# Nanobody substitutions against a bacterial plasmid stabilization protein

The target is a bacterial plasmid stabilization system protein.

Target sequence: MITVIFHPWAEQELTDAINYYEQQKTGLGLEYLEAVEQVVNCLMYYPEIGAKVRGSIRRLVIPKFPYSLLYRVLEEEIRILAVAHHKRKPFYWSKRK

Starting nanobody, numbered sequentially like the target: QVKLEESGGGLVQAGRSLRLSCAASEHFSNYFSIGWFRQAPGKERESVAVIYGATGYKSYADSVKGRFTISRDNAKKTLYLQMNSLKPEDTAVYYCAARRSSDDDYASWGQGTQVTVSS

Backbone model:
Amino acid sequence: MITVIFHPWAEQELTDAINYYEQQKTGLGLEYLEAVEQVVNCLMYYPEIGAKVRGSIRRLVIPKFPYSLLYRVLEEEIRILAVAHHKRKPFYWSKRK
Amino acid sequence: QVKLEESGGGLVQAGRSLRLSCAASEHFSNYFSIGWFRQAPGKERESVAVIYGATGYKSYADSVKGRFTISRDNAKKTLYLQMNSLKPEDTAVYYCAARRSSDDDYASWGQGTQVTVSS
Repeated sequence: MITVIFHPWAEQELTDAINYYEQQKTGLGLEYLEAVEQVVNCLMYYPEIGAKVRGSIRRLVIPKFPYSLLYRVLEEEIRILAVAHHKRKPFYWSKRK
Repeated sequence: QVKLEESGGGLVQAGRSLRLSCAASEHFSNYFSIGWFRQAPGKERESVAVIYGATGYKSYADSVKGRFTISRDNAKKTLYLQMNSLKPEDTAVYYCAARRSSDDDYASWGQGTQVTVSS
């Protein structure tokens, strides 16, 4: 089973989004977190399911929320580069490694 | 079904610390989430701290943020709860519980370990 590693800035983006949704409605942050958890778990079994969007970087949409995971597939790991809101500047994450 | 066994409970003075352990029968990658719950006499069971399997995200109840730390040792299949600055309000039976999928409730529970905090 492939290992998942979050870039530190992606980890912060996840935390910020969870907090944002929880502030909007009690329990919504948890719903968001569990949607992300399902997507990341899917990537562990199907690393190439997301379409390439820039070089080796792939994108997978988080269902029901306006966020996507930007990630790279390496030999023994998936590296999550961003947890990106769809309205953020395109490719703002492109220099992350 | 997952087997979970808690340990480390006891009687402790307020302001002191305890570390709870939960031995799991399966690797943590097999759970959607696993965590600590507690039930005080006459109260409903409440979530204390949870780790999510794929993201590794840690969630804490507001009442324990900054005082309690959840962690896991994947090689030993052991979940921990470090409880610092204990208060009498933390007195409860503490349970380790696991959930296999987002669609399930927590269905796998340990027997519980008593934590009693005296003033």

All structures and outcomes here come from computation, and no affinity has been measured.

## Trial 1: S102P

Binder S102, in CDR3, rests against target Q38 and hydrogen-bonds to it. What happens with proline there?

The variant scores far below the starting design, which remains the baseline. Proline has no hydroxyl to offer and lies against target E34 instead of Q38. In CDR2, binder A54 and Y57 add contacts with target E37 and T15, while T55 loses target V40. The stiffer loop may seat the binder less well in this sequence context.

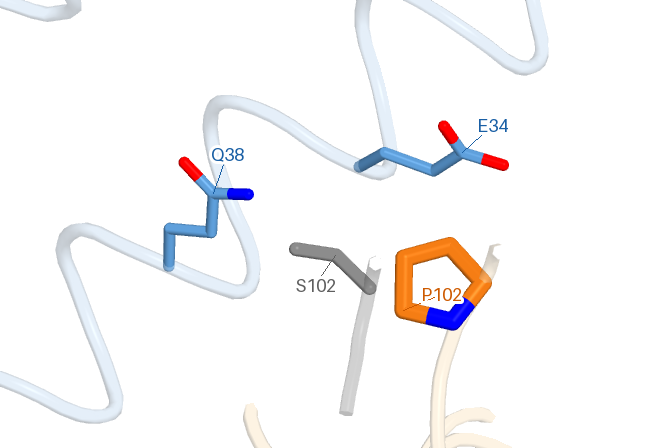
S102P near target E34 and Q38, with the old side chain gray, the new one orange and target residues blue. In every panel, a dashed line is a polar contact in that particular model; the description keeps to bonds found in a majority of the models.

## Trial 2: S29G+T55E+S102N

Binder S29 in CDR1 grazes target M1, and S102 bonds to target Q38. Binder T55 in CDR2 nestles against target F6, V36, E37 and V40, hydrogen-bonding to E37 through both backbone and side chain. How does replacing all three fare?

Predicted binding is far worse, and the baseline stays. The complex cannot be placed reliably. T55E is a plausible culprit, since it puts a negative charge among hydrophobic residues and beside target E37, but it is not isolated.

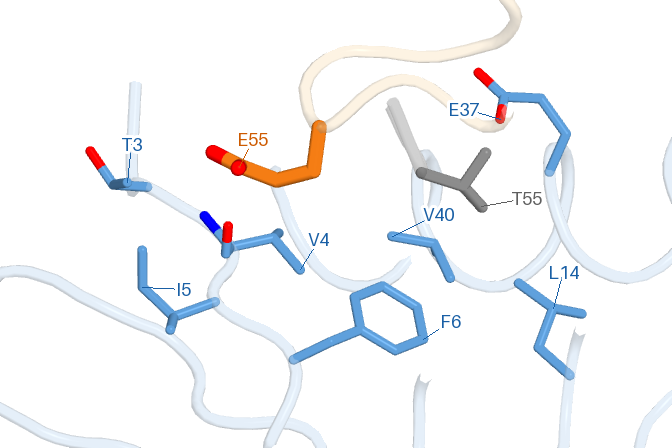
T55E laid onto the baseline pose, near target F6, L14, E37 and V40.

## Trial 3: A54M

Binder A54, in CDR2, touches target V40 and N41, and its backbone hydrogen-bonds to target E37. What does a longer hydrophobic side chain do?

It is expected to hurt, so alanine stays. Methionine keeps the backbone bond and lies against target E37, V40, N41 and M44. Binder Y52 and Y57 also reach target L30 and T15, but binder T55 loses target V36 and V40. The added bulk probably shifts the loop at its neighbour's expense.

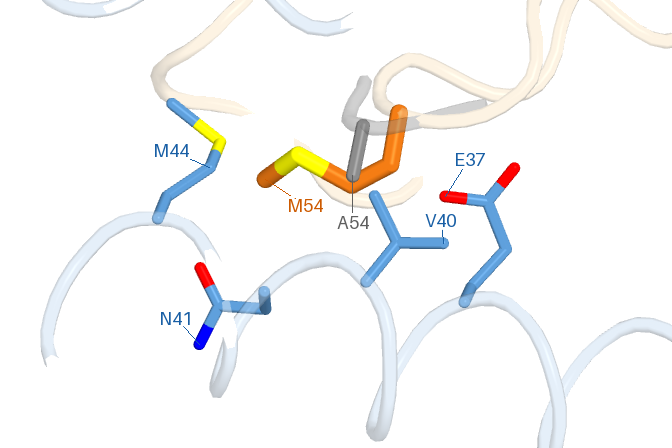
A54M beside target E37, V40, N41 and M44.

## Trial 4: Y52I

Binder Y52, in CDR2, lies across target L33, E34 and E37 and hydrogen-bonds to E34. How does isoleucine compare?

Y52I scores far below the baseline and is dropped. No dependable binding arrangement emerges. A short, branched side chain probably cannot cover this stretch of helix as the flat ring does.

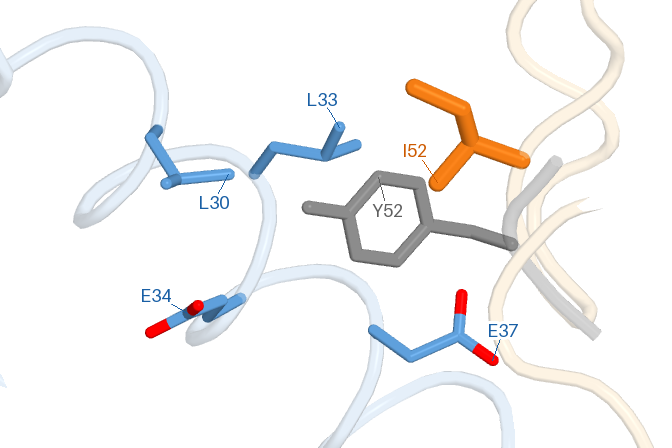
Y52I near target L30, L33, E34 and E37.

## Trial 5: G53S

Binder G53, in CDR2, hydrogen-bonds to target E37 through its backbone. What is the effect of giving it a small polar side chain?

The variant is predicted to bind better and becomes the baseline. Serine keeps the same bond and adds no contact, so the contacts do not explain the gain. Being less flexible than glycine, it may help hold the loop in its binding shape.

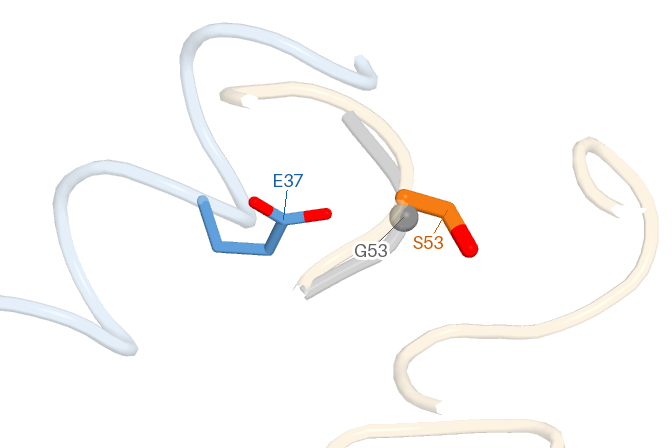
G53S beside target E37.

## Trial 6: S29L+Y31L+I34L+S102P

In CDR1, binder S29 now touches target M1, while binder Y31 and I34 have no lasting contact with the target. Binder S102 still bonds to target Q38. What comes of three leucines and a proline?

The combination scores above the baseline, and all four substitutions carry forward. Binder L29 meets target M44, a suitable hydrophobic partner, while L31 and L34 stay out of contact. Binder P102 this time rests against target Q38, though without a hydrogen bond.

No single substitution can take the credit. Comparison with trial 1 does suggest that the serine's hydrogen bond is dispensable and that proline's effect depends on the surrounding sequence.

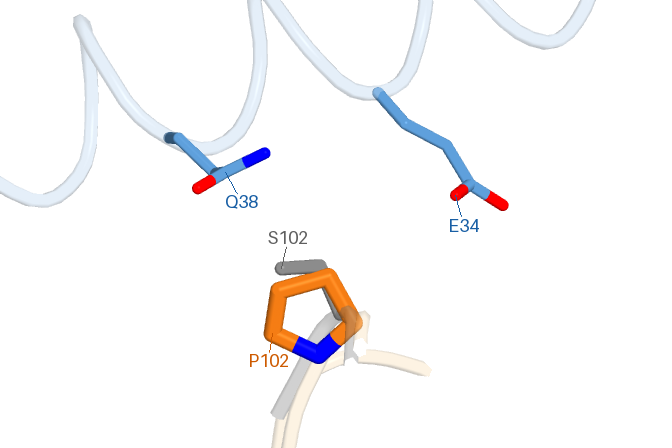
S102P near target E34 and Q38.

## Trial 7: F28L+D104S+A107G

Binder F28 in CDR1, and D104 and A107 in CDR3, make no persistent contact with the target. Where does changing them leave the design?

Together they are expected to help, and this variant is the new baseline. The replacements also stay clear of the target, but binder L29 now touches target M1 as well as M44. An adjustment of CDR1 could be responsible, as could removing a negative charge from a binder facing acidic residues. The trial cannot separate these possibilities.

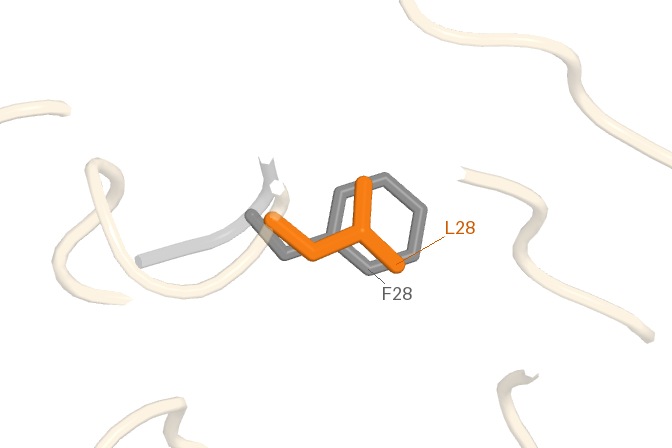
F28L, with no target residue close enough to be drawn.

## Trial 8: R100E

Binder R100, in CDR3, has no regular partner on the target. Does reversing its charge matter?

The variant scores about level with the baseline, which keeps its arginine. Glutamate finds no partner either, so this position probably lies too far from the target for its charge to count for much.

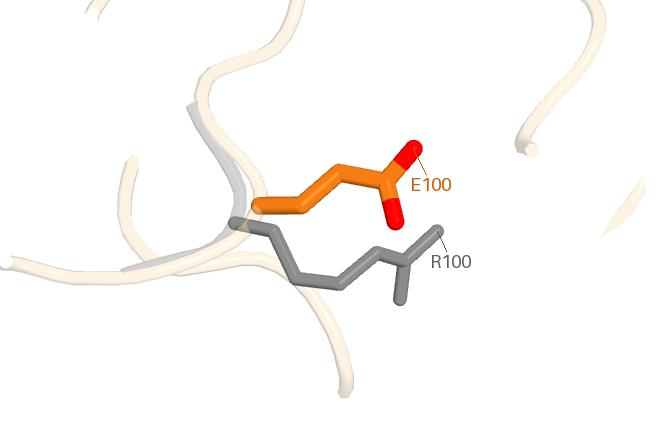
R100E, with no target residue near enough to appear.

## Trial 9: T55G

Binder T55 sits against target F6, V36, E37 and V40 and hydrogen-bonds to E37. What follows when its side chain is removed?

The design is predicted to bind far worse, and threonine is retained. The variant has no well-defined position on the target. Threonine likely suits this mixed site because its methyl group meets hydrophobic residues while its hydroxyl bonds to the glutamate. Glycine supplies neither and may also loosen the loop.

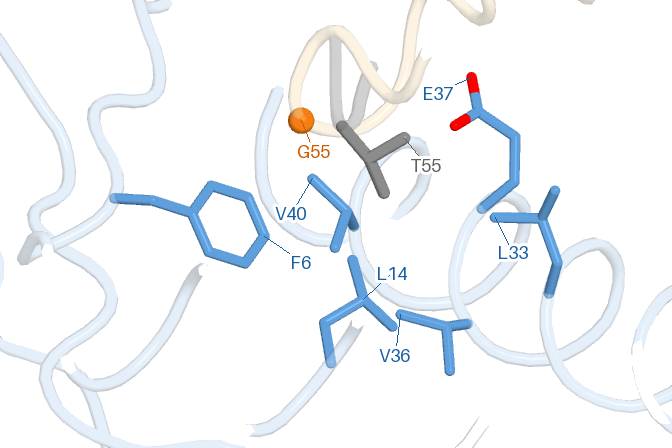
T55G laid onto the baseline pose, near target F6, V36, E37 and V40.

## Trial 10: S33A+K58T+R100E

Binder S33 in CDR1, K58 in CDR2 and R100 in CDR3 all lack steady contact with the target. How do they fare when changed together?

This set scores below the baseline and is discarded. None of the new residues engages the target, so the contacts offer no explanation. Since R100E alone makes little difference, suspicion falls on S33A, K58T or the combination, perhaps acting through loop shape.

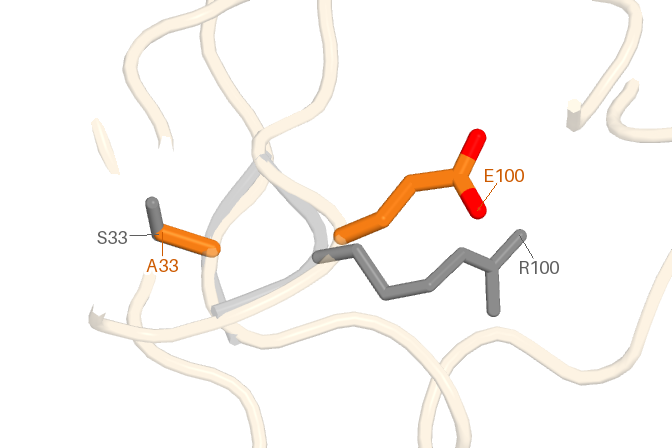
S33A and R100E, with no target residue close enough to be shown.

## Trial 11: L29R+S53D+Y57R+P102D

Binder L29 touches target M1 and M44, and binder S53 makes a backbone bond to target E37. Binder Y57, in CDR2, leans on target I18 and L33, and binder P102 on target Q38. What if all four become charged?

The exchange is expected to hurt, and the baseline stands. Binder R57 forms a salt bridge with target E11 and touches target L14 and L33. However, binder R29 and D102 lose hold of the target, and D53 gives up the E37 bond, only brushing target N41 and M44.

Elsewhere, binder L31 and Y52 gain hydrogen bonds to target N41 and E34, respectively. Binder F32 moves from target E34 to Q38, and T55 loses target V36. The new polar links apparently do not repay the lost packing and backbone bond.

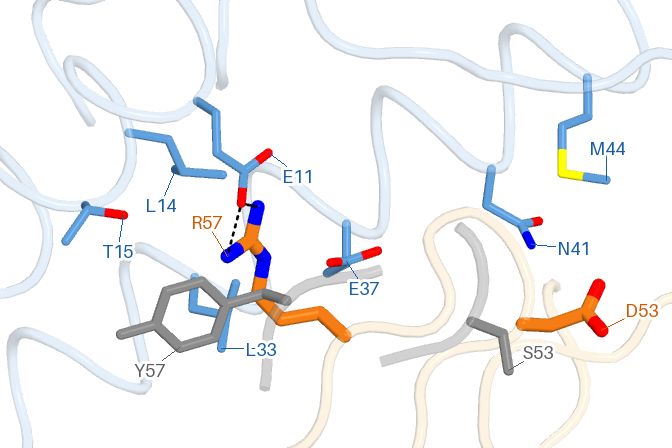
Y57R and S53D near target E11, L14, L33, E37, N41 and M44.

## Trial 12: N30Y+F32N+S53K+A54E

In CDR1, binder N30 just reaches target M1, and F32 lies against target E34 and E37. Binder S53 and A54 both make backbone bonds to target E37, with A54 also touching target V40 and N41. How does this set compare?

It scores far below the baseline and is not kept. The modelled placement is too uncertain to give contacts. Losing the F32 ring and putting a glutamate beside target E37 are both plausible causes, but neither is isolated.

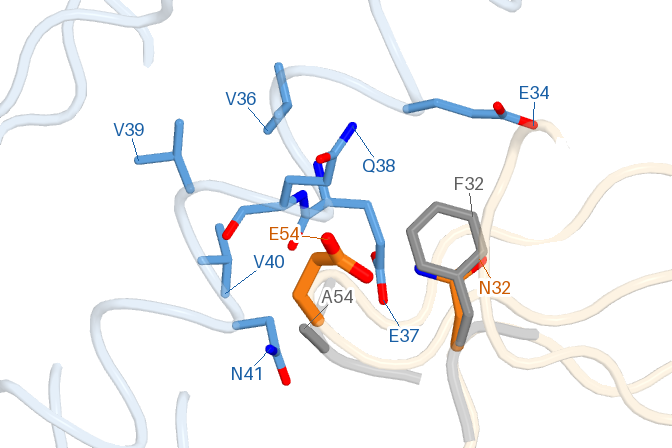
A54E and F32N laid onto the baseline pose, near target E34, E37, V40 and N41.

## Trial 13: N30W+Y52F+A54M+Y57N

Binder N30 skims target M1, and A54 sits by target E37, V40 and N41. Binder Y52 now contacts target L33 and E37, and Y57 covers target I18 and L33. What is the result of changing all four?

Much worse binding is predicted, so the baseline holds. No trustworthy complex results. A54M is already unfavorable alone in trial 3, and asparagine at binder position 57 probably covers the hydrophobic patch poorly. The conservative Y52F cannot be judged in this company.

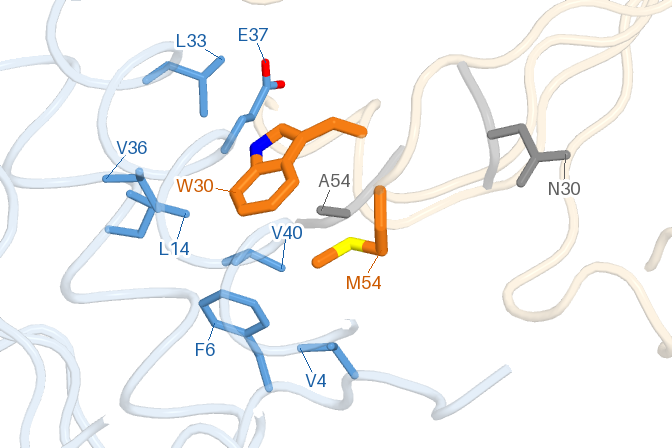
A54M and N30W, shown with target V4, F6, V36, E37 and V40.

## Trial 14: Y52H+S53K+Y57W

Binder Y52 and Y57 share target L33 and touch target E37 and I18, respectively, while binder S53 bonds to E37. What do two different rings and a lysine bring?

The trio is expected to hurt greatly and is set aside. The binder's location becomes uncertain. Histidine is smaller and more polar than tyrosine, and tryptophan is bulkier, so fit may matter beyond aromatic character. S53K could equally be responsible.

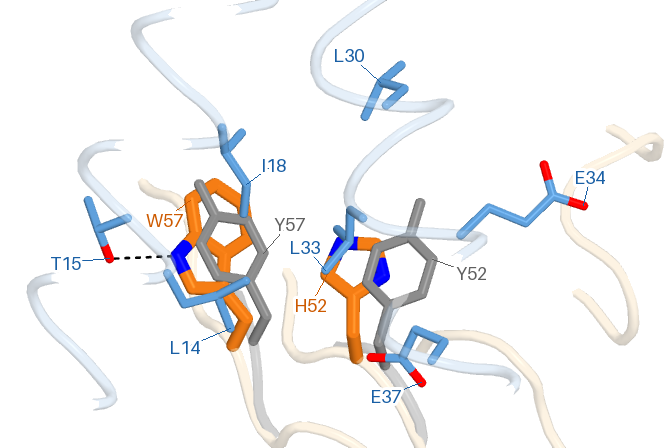
Y57W and Y52H near target L14, I18, L33, E34 and E37.

## Trial 15: L29I+N30T+A54L

Binder L29 spans target M1 and M44, N30 lightly touches M1, and A54 contacts target E37, V40 and N41. How do three branched replacements perform?

They score far below the baseline, which is unchanged. Binder I29 keeps only target M1, and T30 has no lasting contact. Binder L54 keeps its backbone bond and reaches target M44, as methionine does.

The rest of CDR2 shifts: binder Y52, T55 and Y57 pick up target L30, L33 and T15, respectively. Meanwhile Y52 and S53 lose target E37, and T55 loses target V40. The resemblance to trial 3 suggests crowding at position 54, though the CDR1 substitutions may contribute.

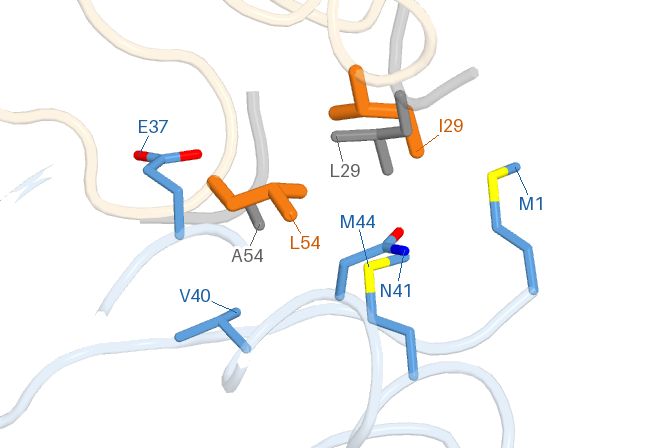
A54L and L29I near target M1, E37, V40, N41 and M44.

## Trial 16: A54T

Binder A54 lies against target V40 and N41 while its backbone bonds to target E37. What about the modest step up to threonine?

A54T is predicted to bind far worse, and alanine remains. No convincing arrangement is found. Threonine branches right beside the backbone, which may disturb the loop at target E37. Along with the methionine and leucine variants, this suggests there is little spare room here.

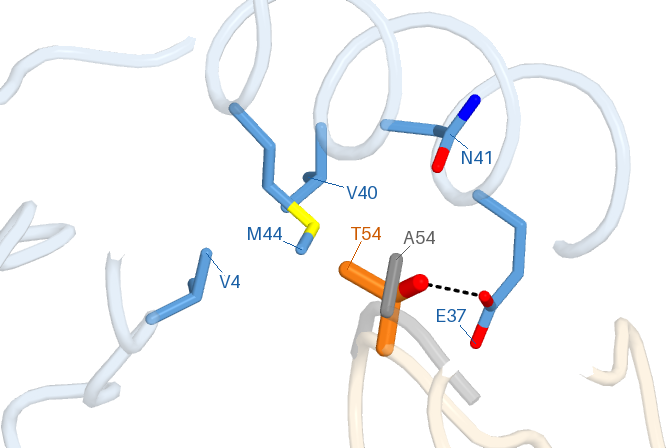
A54T near target V4, E37, V40, N41 and M44.

## Trial 17: Y52V

Binder Y52 rests on target L33 and E37. How does valine fare in its place?

The variant scores far below the baseline and is not adopted. As with isoleucine, its placement is unresolved. Tyrosine's hydrogen bond to target E34 is absent from this baseline, so losing the ring's broad surface is the likelier cause.

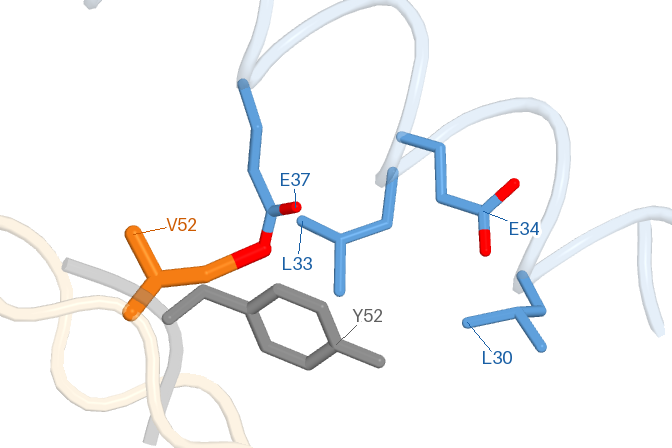
Y52V near target L30, L33, E34 and E37.

## The final design

The best design comes from trial 7 and scores far above the start, with a confidently predicted interface. It carries F28L+S29L+Y31L+I34L+G53S+S102P+D104S+A107G.

Final sequence: QVKLEESGGGLVQAGRSLRLSCAASEHLLNLFSLGWFRQAPGKERESVAVIYSATGYKSYADSVKGRFTISRDNAKKTLYLQMNSLKPEDTAVYYCAARRSPDSDYGSWGQGTQVTVSS

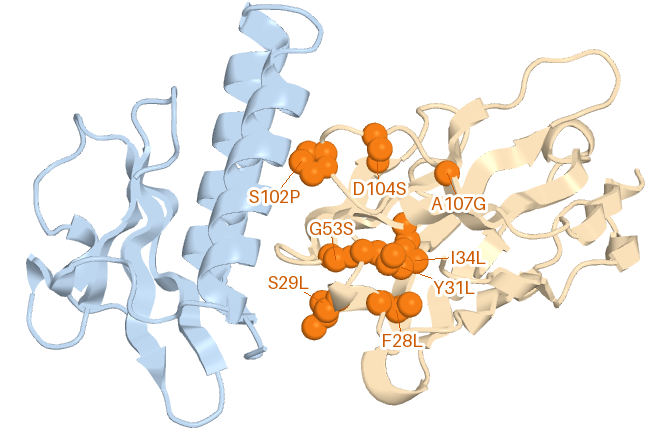
The whole final complex, with the target pale blue, the binder pale orange and side chains that differ from the start as orange spheres.

## What this target wants from a binder

The predictions favor a CDR2 fitted closely around target E37, which hydrogen-bonds to the backbone of binder residues 53, 54 and 55. Serine is preferred over glycine at 53, and little alanine at 54. Threonine at 55 both bonds to E37 and meets target F6, V36 and V40. Tyrosine at 52 covers target L33 and E37, and tyrosine at 57 covers target I18 and L33, although 57 is never varied alone.

Around this core, binder F32 lies against target E34 and E37, and binder R99, never varied, forms a salt bridge with E34. Binder L29 adds hydrophobic contact with target M1 and M44. Binder P102 meets target Q38, but appears in a favored design only alongside other substitutions.

The predictions argue against enlarging binder residue 54, stripping the side chain from 55, or trading the ring at 52 for a branched aliphatic group. Combinations that put charges into positions 53 to 57 also score poorly, and extra contacts tend not to pay when they displace those at target E37 and V40.